# Substitutions in an antibody Fv against a tetratricopeptide repeat protein

The surface covered by this antibody Fv was a stretch of helices and connecting loops on a tetratricopeptide repeat protein from Calditrichota. Acidic and basic side chains lay there among leucines and aromatic rings.

Target sequence: MSEMLGNRYFLARQFDKALQYFETALEQAPDNYRIKKRLIICYVYVGQIERALSFFYDIVKVDPFIIINTDPYYDDCPCLDMIPDWESRLNGEASKKEIYETLGMLYLFCERKKSIEYFRKALNETSYKATINSILKRLNALNTMKSHL

Starting heavy and light chains: VH: EVQLQESGPSLVKPSQTLSLTCSVTGDSVTSLEWSWIRKFPGNKLEYMGYINKDGDTLYHPSLKSRISITRDTSKNQYYLQLNSVTTEDTATYYCARVGGVYWGQGTSVTVSS VL: DIVLTQSPATLSVTPGDSVSLSCRASQSVLHLLHWYQQKSHESPRLLIKYATLRMSGIPSRFSGSGSGTDFTLSINSVETEDFGMYFCQQSNDEIDTFGGGTKLEIK

Predicted complex (target, then binder):
């Protein structure tokens, strides 16, 4: 019910409203990774990057494929809407710390290689070095496991 | 409704292996992450480790050399094995689904001669 | 390991008082800090997840705040059923850790 309304607002690109409904839904189903995944997008939209990173890391700790397996058509891939905007900010004067962190998160929905590249850039700037290193270890381990298949 | 129940011995001798079973109903042991947590005398909690949906495990560094968490998907159970116990392993042991919502009732284990 | 330091160790209050319990992390845990209540002979009960998200069925007198390293659990107008142990837990590290707990007791 709250998840259904959250999804409706999310598809309508009303991420601030979607956020409220998703948080309510998470209170009753705190292990629902479908909700957590969309909350990352909502938190990025409203500018709460630390909270977005919390949910992103919480998912990646368990299984990065929850994000990597995003269907760009069914799940409304954020790379179509948000990534170009965030990339354009790299030409500005704003701190690159949050931009690199954000692009690292958003690109995991679309392109794992670019996600890794941006998280590596984030290491030079981030206040969250331990968290970013842990994310990178898990994403790089997927490449190693793939080479052994 | 997810329910967890611990079972196993209440008394174990030093140097022996502690073996506990968690029986899960209302969810599959392959759906999420399943953990063991213990509470020492004096109310200190220790997250011992977990088994994830793929069967991979992560353990507290202080326990790595003597802990094993395994599962049996056909019985919908997961297990704690703690080798070479000492009196310092005396605690109440909980099984829990990762996330903090669902806990077993706990089982008290004393390690003594 | 990330060390969580809870203070005070014991808090003696009269029902109706409002209280705040502190949890401080040795390094940033983002918003991956959770609060539990444990009464005698019971399993821990999750009160607040992700620093601020109150779980379904938890009374509105409970609230959480903070991020990074400094977190607070607030209880407005303590009721007799609220007495017991309170623990914080972080899930930012590879393995979770708990704080040492705060005992909330009747004065």
């Amino acid at each position: 019910m709250s998840e259904m309304l959250g999804n409706r607002y999310f598809l309508a690109r009303q991420f601030d409203k979607a956020l409220q409904y998703f948080e309510t839904a998470l209170e009753q189903a705190p292990d629902n990774y479908r909700i957590k995944k969309r909350l990352i997008i909502c938190y990025v939209y409203v500018g709460q990057i630390e909270r977005a990173l919390s949910f992103f890391y919480d998912i990646v700790k368990v299984d990065p494929f929850i994000i990597i397996n995003t269907d760009p058509y069914y799940d409304d891939c954020p790379c179509l809407d948000m990534i170009p905007d965030w990339e354009s900010r790299l030409n500005g004067e704003a701190s690159k710390k949050e931009i690199y962190e954000t692009l690292g998160m958003l690109y995991l929905f679309c392109e794992r290689k670019k996600s890794i590249e941006y998280f590596r850039k984030a290491l030079n700037e981030t206040s969250y070095k331990a968290t970013i290193n842990s994310i990178l270890k898990r994403l790089n381990a997927l490449n190693t496991m793939k080479s052994h298949l | 409704e997810v329910q967890l129940q611990e079972s196993g011995p209440s008394l174990v001798k030093p140097s022996q292996t502690l073996s506990l079973t968690c029986s899960v109903t209302g969810d599959s042991v392959t759906s999420l992450e399943w953990s063991w947590i213990r509470k020492f005398p004096g109310n200190k909690l220790e997250y011992m480790g977990y088994i994830n949906k793929d069967g991979d495990t992560l353990y507290h560094p202080s326990l790595k050399s003597r802990i094993s968490i395994t599962r049996d998907t056909s019985k919908n159970q997961y297990y704690l094995q703690l080798n070479s116990v000492t009196t310092e392993d005396t605690a109440t042991y909980y099984c829990a689904r990762v996330g903090g919502v669902y806990w077993g009732q706990g089982t008290s284990v004393t390690v003594s001669s | 390991d990330i060390v969580l330091t809870q203070s005070p160790a014991t808090l003696s209050v009269t029902p109706g008082d409002s209280v705040s319990l502190s949890c401080r992390a040795s390094q940033s845990v983002l918003h991956l800090l959770h609060w539990y209540q444990q009464k005698s002979h019971e399993s821990p009960r999750l009160l607040i997840k992700y620093a601020t998200l109150r779980m379904s069925g938890i009374p509105s007198r409970f609230s959480g705040s903070g991020s990074g390293t400094d977190f607070t659990l607030s209880i407005n107008s303590v009721e007799t059923e609220d007495f017991g142990m309170y623990f914080c837990q972080q899930s930012n590290d590879e393995i979770d850790t708990f704080g040492g707990g705060t005992k909330l007791e009747i004065k």

All structures and outcomes here were computed by prediction, and none was measured in an assay. Each round tested one substitution on the incumbent, the best design up to that point. Numbering is sequential along each chain. Binder residues are labelled heavy or light, and all others belong to the target.

## Round 1: heavy G99S

With heavy G99S, predicted binding went up. Heavy Gly99, in CDR-H3, had only grazed Asp31 in a target loop, whereas serine hydrogen-bonded to it. A small hydroxyl suits an exposed carboxylate, and probably helped here. Light Lys49 also settled against Pro30 and lost its close approach to the like-charged Lys36. This variant became the incumbent.

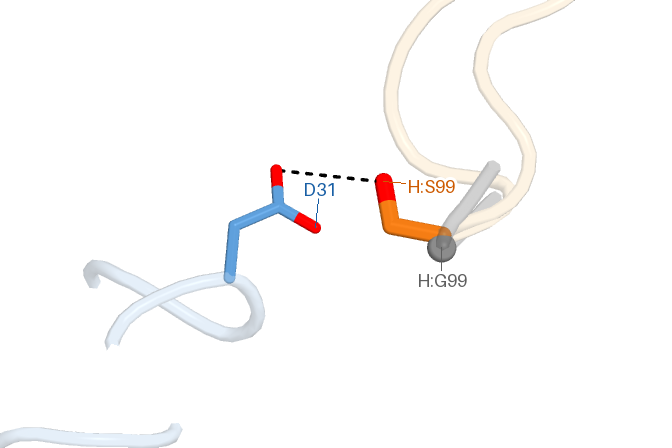
Heavy G99S beside Asp31, with the old side chain gray, the new one orange and target residues blue. Throughout, dashed lines are the polar contacts of just the one model drawn; some don't hold up in repeat predictions, and the text doesn't count them.

## Round 2: heavy L32R

Binding-wise, the heavy L32R variant was predicted to be severely impaired. The CDR-H1 leucine had packed against Asp31, but arginine hardly reached it, and the salt bridge from light Glu94 to Arg138 disappeared. An opposite charge evidently could not replace the packing without forming an ion pair. The leucine stayed.

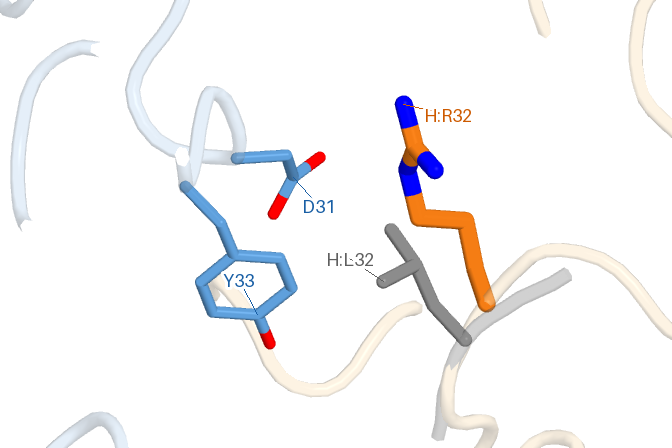
Heavy L32R with the target's Asp31 and Tyr33.

## Round 3: heavy S99D

Under heavy S99D, the modelled interaction was strongly disfavoured. Aspartate lay against Pro30 and Asp31, replacing a hydrogen bond with two neighbouring negative charges. Repulsion was the likely problem, and the salt bridges from heavy Arg97 to Asp31 and heavy Lys53 to Asp63 were also lost. The serine was kept.

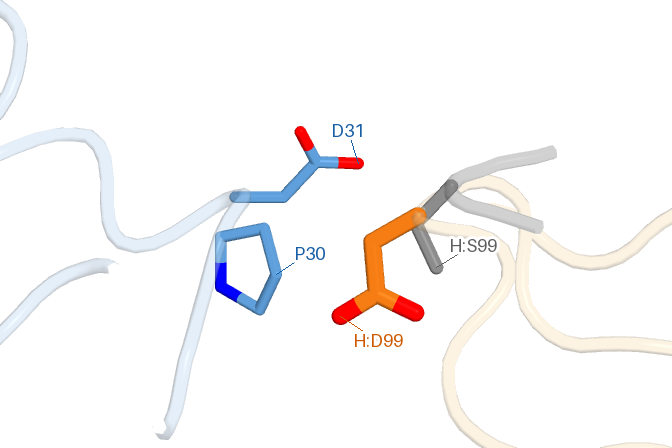
Heavy S99D with the target's Pro30 and Asp31.

## Round 4: light H31F

Light H31F raised predicted binding. In CDR-L1, phenylalanine preserved the histidine's packing on Glu50 and Arg51 and its backbone hydrogen bond to Ser54, while giving up a hydrogen bond to Glu50. Light Ser28 gained contact with Tyr128. Charged side chains have nonpolar stems, which the larger, greasier ring may have covered better. The variant took over as incumbent.

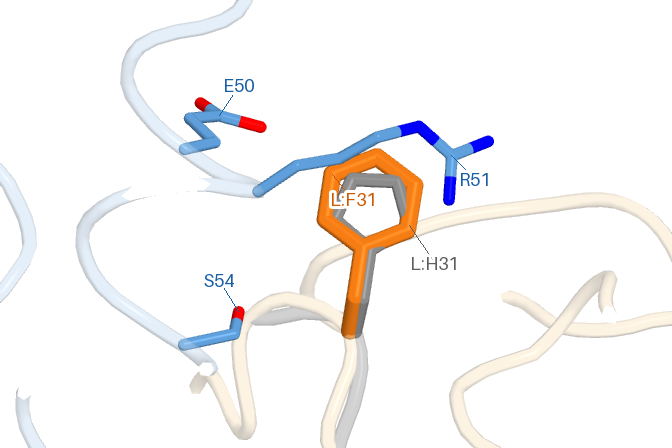
Light H31F with the target's Glu50, Arg51 and Ser54.

## Round 5: light L53P

The light L53P variant was impaired in predicted binding. The CDR-L2 leucine had rested on Glu23, while proline merely brushed Glu27. Light Ser56 also lost its main-chain hydrogen bond with Glu27, suggesting that proline's constrained backbone had disturbed the loop. The incumbent stood.

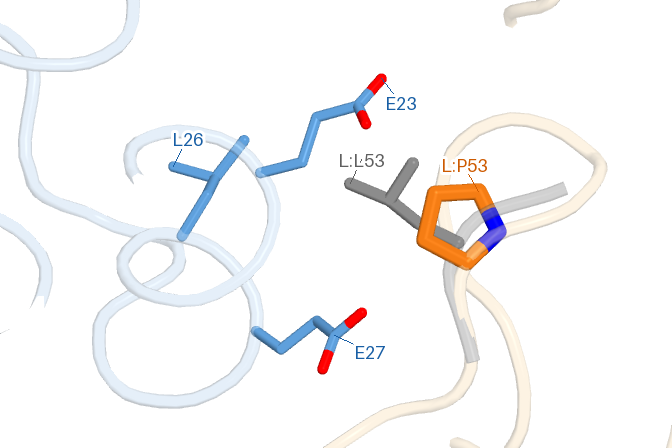
Light L53P with the target's Glu23, Leu26 and Glu27.

## Round 6: light L30P

Light L30P heavily disfavoured the computed interaction. The CDR-L1 leucine had spanned Glu50, Leu53, Ser54, Tyr128 and Thr131, bridging separate parts of the target sequence. Proline retained only Tyr128, probably lacking the reach to fill this partly hydrophobic site. It was discarded.

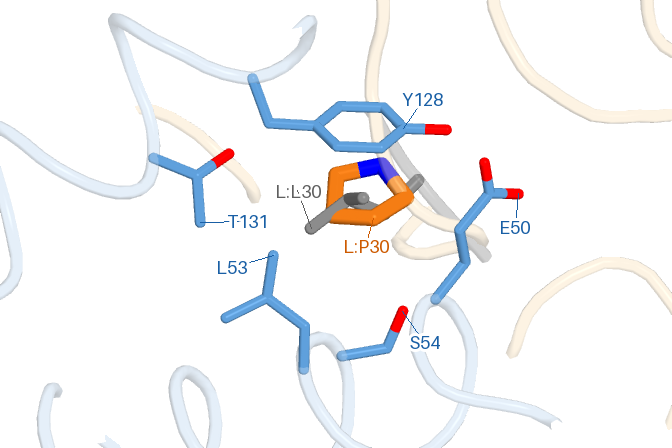
Light L30P with the target's Glu50, Leu53, Ser54, Tyr128 and Thr131.

## Round 7: heavy S99L

With heavy S99L, expected binding fell sharply. Leucine packed on Asp31 but could not hydrogen-bond to it through its side chain, and heavy Arg97 lost its packing there. Together with the aspartate result, this suggested a position suited to a small, neutral hydrogen-bond donor. The serine remained.

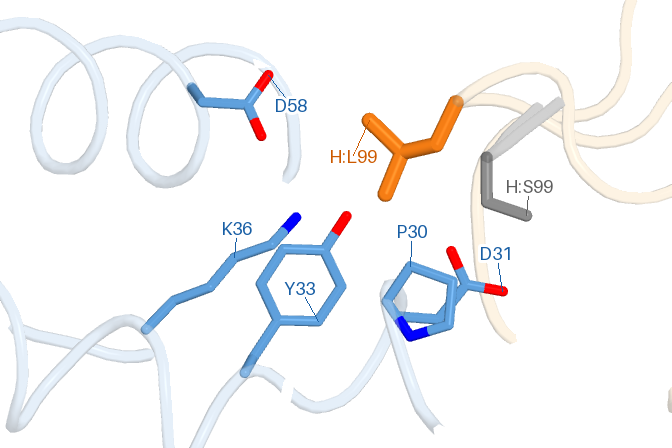
Heavy S99L with the target's Pro30, Asp31, Tyr33, Lys36 and Asp58.

## Round 8: light L53F

Predicted binding of the light L53F variant was essentially unchanged. The ring extended leucine's contact with Glu23 to Leu26, Glu27 and Phe55, while light Met55 lost its hold on Glu27. The position apparently had room for a larger hydrophobe, but touching more residues brought no clear benefit. The incumbent kept its leucine.

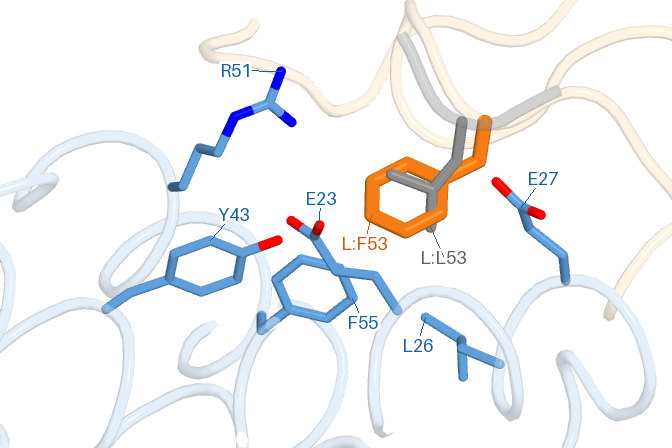
Light L53F with the target's Glu23, Leu26, Glu27, Tyr43, Arg51 and Phe55.

## Round 9: light N92Y

Under light N92Y, the modelled interaction was favoured. The CDR-L3 asparagine had hydrogen-bonded to Thr131 and, through the backbone, to Tyr57. Tyrosine packed on both, hydrogen-bonded to the side chain and backbone of Thr131, and made a backbone hydrogen bond to Lys61.

Adding a ring while retaining a polar tip plausibly explained the gain. Elsewhere, light Ser67 gained a hydrogen bond to Glu50, while heavy Glu33 lost contact with Tyr33 and Val62. This design became the incumbent.

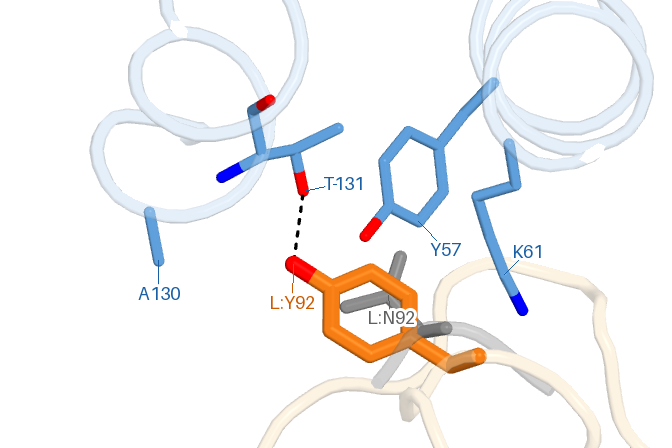
Light N92Y with the target's Tyr57, Lys61, Ala130 and Thr131.

## Round 10: light L30F

Light L30F sent predicted binding steeply down. Phenylalanine kept leucine's contacts with Leu53 and Tyr128 but traded Ser54 for Thr131. Contacts elsewhere came and went, including loss of the bond from light Ser67 to Glu50. The contacts did not readily explain so large a drop, though the flat ring may have fitted poorly. The leucine was retained.

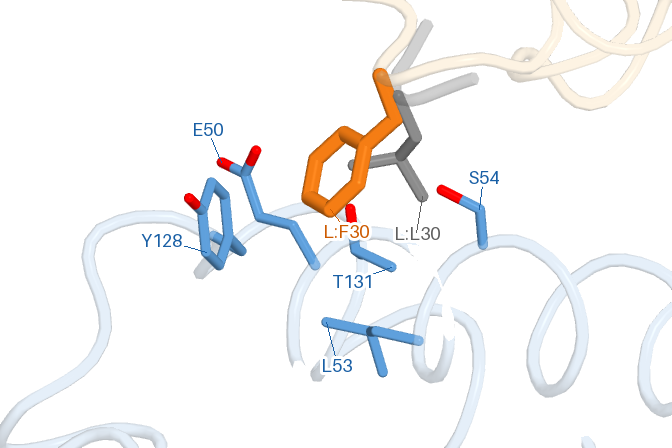
Light L30F with the target's Glu50, Leu53, Ser54, Tyr128 and Thr131.

## Round 11: light L32S

The light L32S variant was badly impaired in the binding prediction. This CDR-L1 leucine had lain against Ser54 and Asp58 on a target helix. With serine, the complex could not be modelled confidently, so the new contacts were unknown. Loss of nonpolar bulk was a plausible but uncertain cause, and the incumbent held.

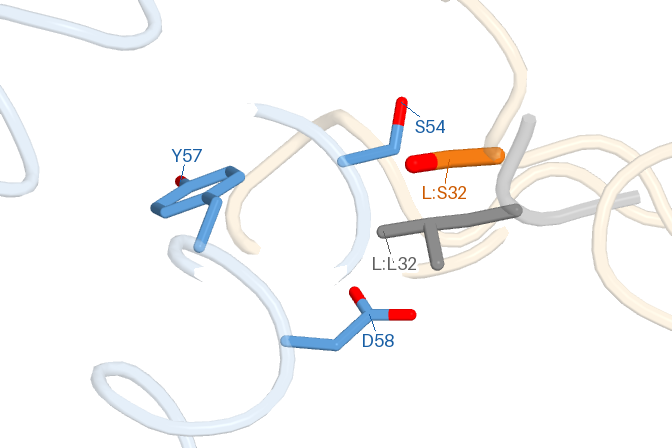
Light L32S with the target's Ser54, Tyr57 and Asp58.

## Round 12: light S91G

Light S91G left the computed interaction largely unaffected. Both serine and glycine at this CDR-L3 position made a backbone hydrogen bond to Lys61, which probably explained why the side chain was dispensable. Light Phe31 lost its packing on Ser54 at no evident cost. The substitution was not carried forward.

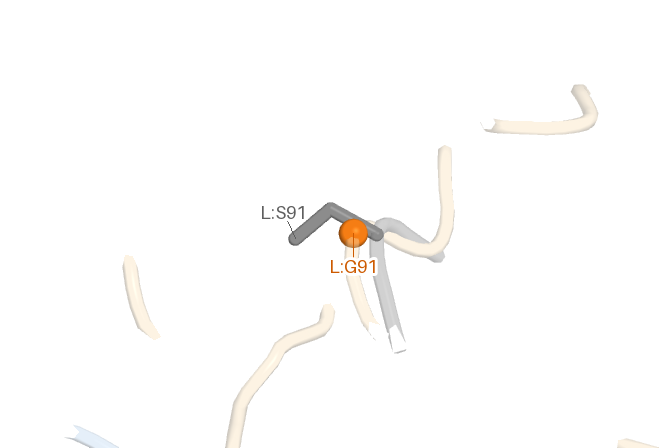
Light S91G, with no target residue close enough to be drawn.

## Round 13: light Y50E

With light Y50E, predicted binding dropped a long way. The CDR-L2 tyrosine had packed on Leu26, Lys36 and Phe55 and hydrogen-bonded to Lys36 and Asp58. Glutamate offered only a backbone hydrogen bond to Arg51 and put negative charge near Asp58. Lost packing and repulsion probably both contributed. The tyrosine stayed.

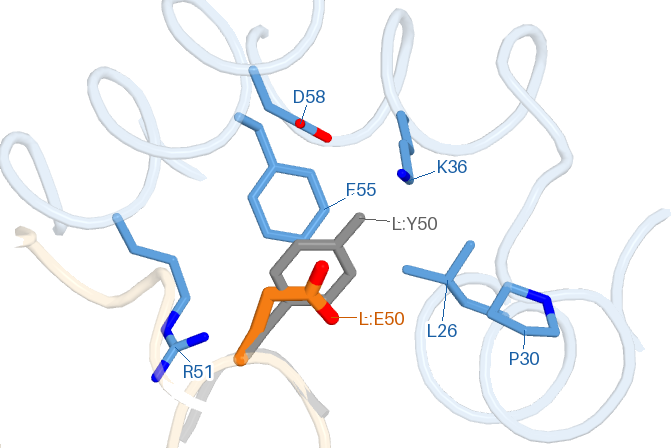
Light Y50E with the target's Leu26, Pro30, Lys36, Arg51, Phe55 and Asp58.

## Round 14: light L30T

Modelled binding of the light L30T variant was greatly impaired. Threonine packed on Ser54 and hydrogen-bonded to it, but abandoned Leu53 and Tyr128. The new bond apparently could not repay the lost hydrophobic contact. Leucine, having outperformed proline, phenylalanine and threonine, remained in place.

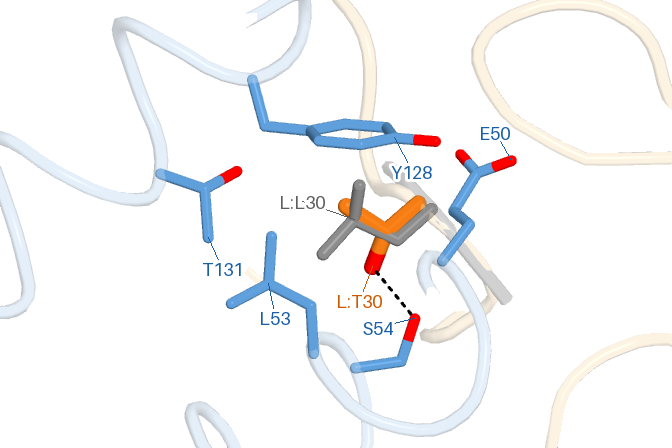
Light L30T with the target's Glu50, Leu53, Ser54, Tyr128 and Thr131.

## Round 15: heavy R97G

Under heavy R97G, the predicted interaction was about the same. Glycine removed the CDR-H3 salt bridge to Asp31 and made no lasting contact itself. Some packing was lost elsewhere, while light Tyr50 gained a hydrogen bond to the backbone of Pro30. That may have compensated, or the bridge may have contributed little. The incumbent kept its arginine.

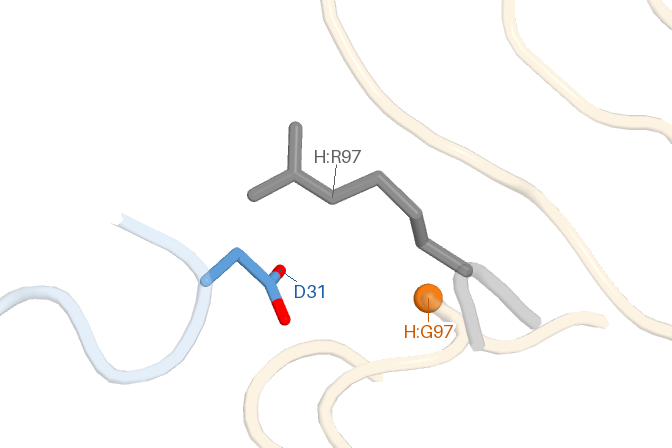
Heavy R97G with the target's Asp31.

## Round 16: light Y50W

With light Y50W, expected binding stayed put. Tryptophan preserved the packing on Leu26, Lys36 and Phe55 and the hydrogen bond to Asp58, adding contact with Pro30 but losing the bond to Lys36. An aromatic ring bearing a donor seemed to be what mattered. The incumbent was unchanged.

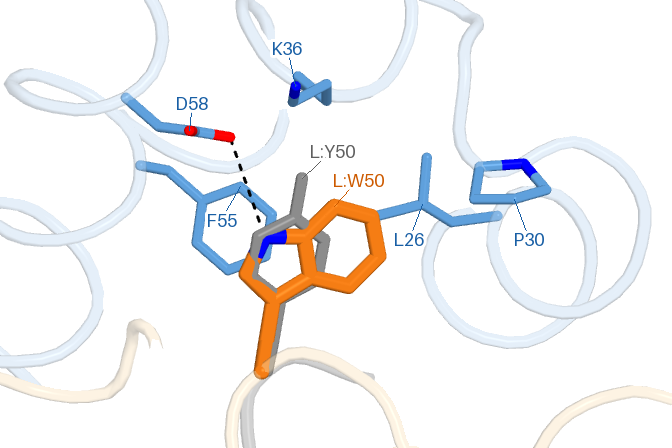
Light Y50W with the target's Leu26, Pro30, Lys36, Phe55 and Asp58.

## Round 17: light E94V

The light E94V variant was predicted to bind less well. The CDR-L3 glutamate had formed a salt bridge with Arg138, whereas valine found no stable partner. Light Asp93 also lost its backbone hydrogen bond to Lys61. The ion pair may have helped seat this loop, and the glutamate was kept.

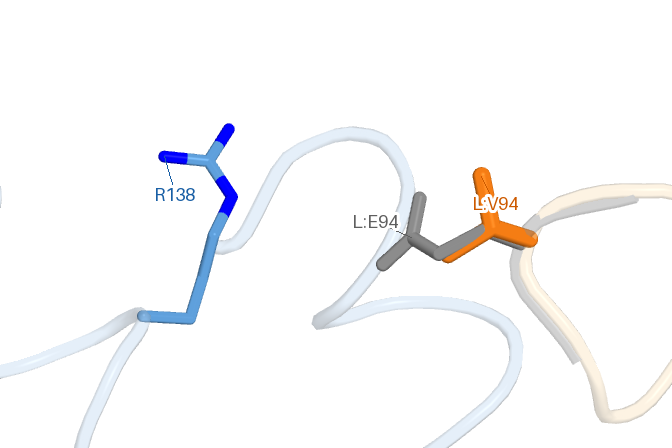
Light E94V with the target's Arg138.

## The best design

The last incumbent carried heavy G99S, light H31F and light N92Y. It was predicted to bind far better than the starting Fv, with a confidently modelled interface.

Final heavy and light chains: VH: EVQLQESGPSLVKPSQTLSLTCSVTGDSVTSLEWSWIRKFPGNKLEYMGYINKDGDTLYHPSLKSRISITRDTSKNQYYLQLNSVTTEDTATYYCARVSGVYWGQGTSVTVSS VL: DIVLTQSPATLSVTPGDSVSLSCRASQSVLFLLHWYQQKSHESPRLLIKYATLRMSGIPSRFSGSGSGTDFTLSINSVETEDFGMYFCQQSYDEIDTFGGGTKLEIK

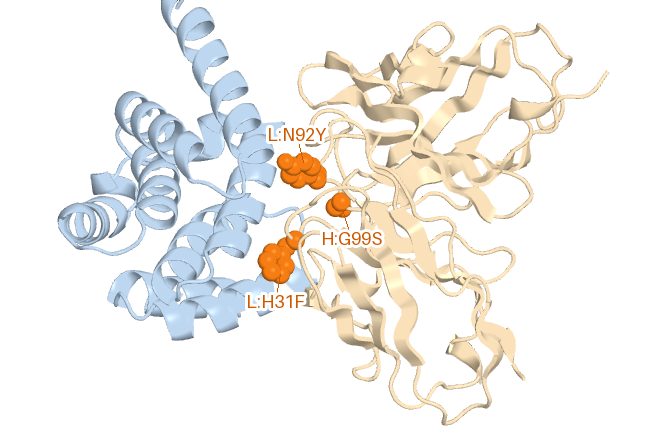
The whole final complex, with the target pale blue, the binder pale orange and side chains that differ from the start as orange spheres.

## What this target wants from a binder

The predictions favoured an interface carried mainly by nonpolar and aromatic light-chain residues. Leucine suited light 30, against Leu53 and Tyr128, and light 32, against Ser54 and Asp58. Phenylalanine suited light 31, over Glu50 and Arg51. Rings with hydrogen-bonding groups did well at light 92, where tyrosine met Tyr57 and Thr131, and at light 50, where tyrosine or tryptophan met Leu26, Phe55 and Asp58. Light 53 accepted leucine or phenylalanine.

Around Asp31, the models preferred a small hydroxyl at heavy 99 and leucine at heavy 32. Salt bridges appeared unequal: glutamate at light 94 was worth keeping opposite Arg138, while arginine at heavy 97 could give way to glycine, as could serine at light 91.

The predictions argued against acidic side chains beside Asp31 or Asp58, proline at light 30 or 53, and leucine at heavy 99. They also disfavoured trading the leucines at light 30 and 32 for small polar residues, that at light 30 for phenylalanine, or that at heavy 32 for arginine.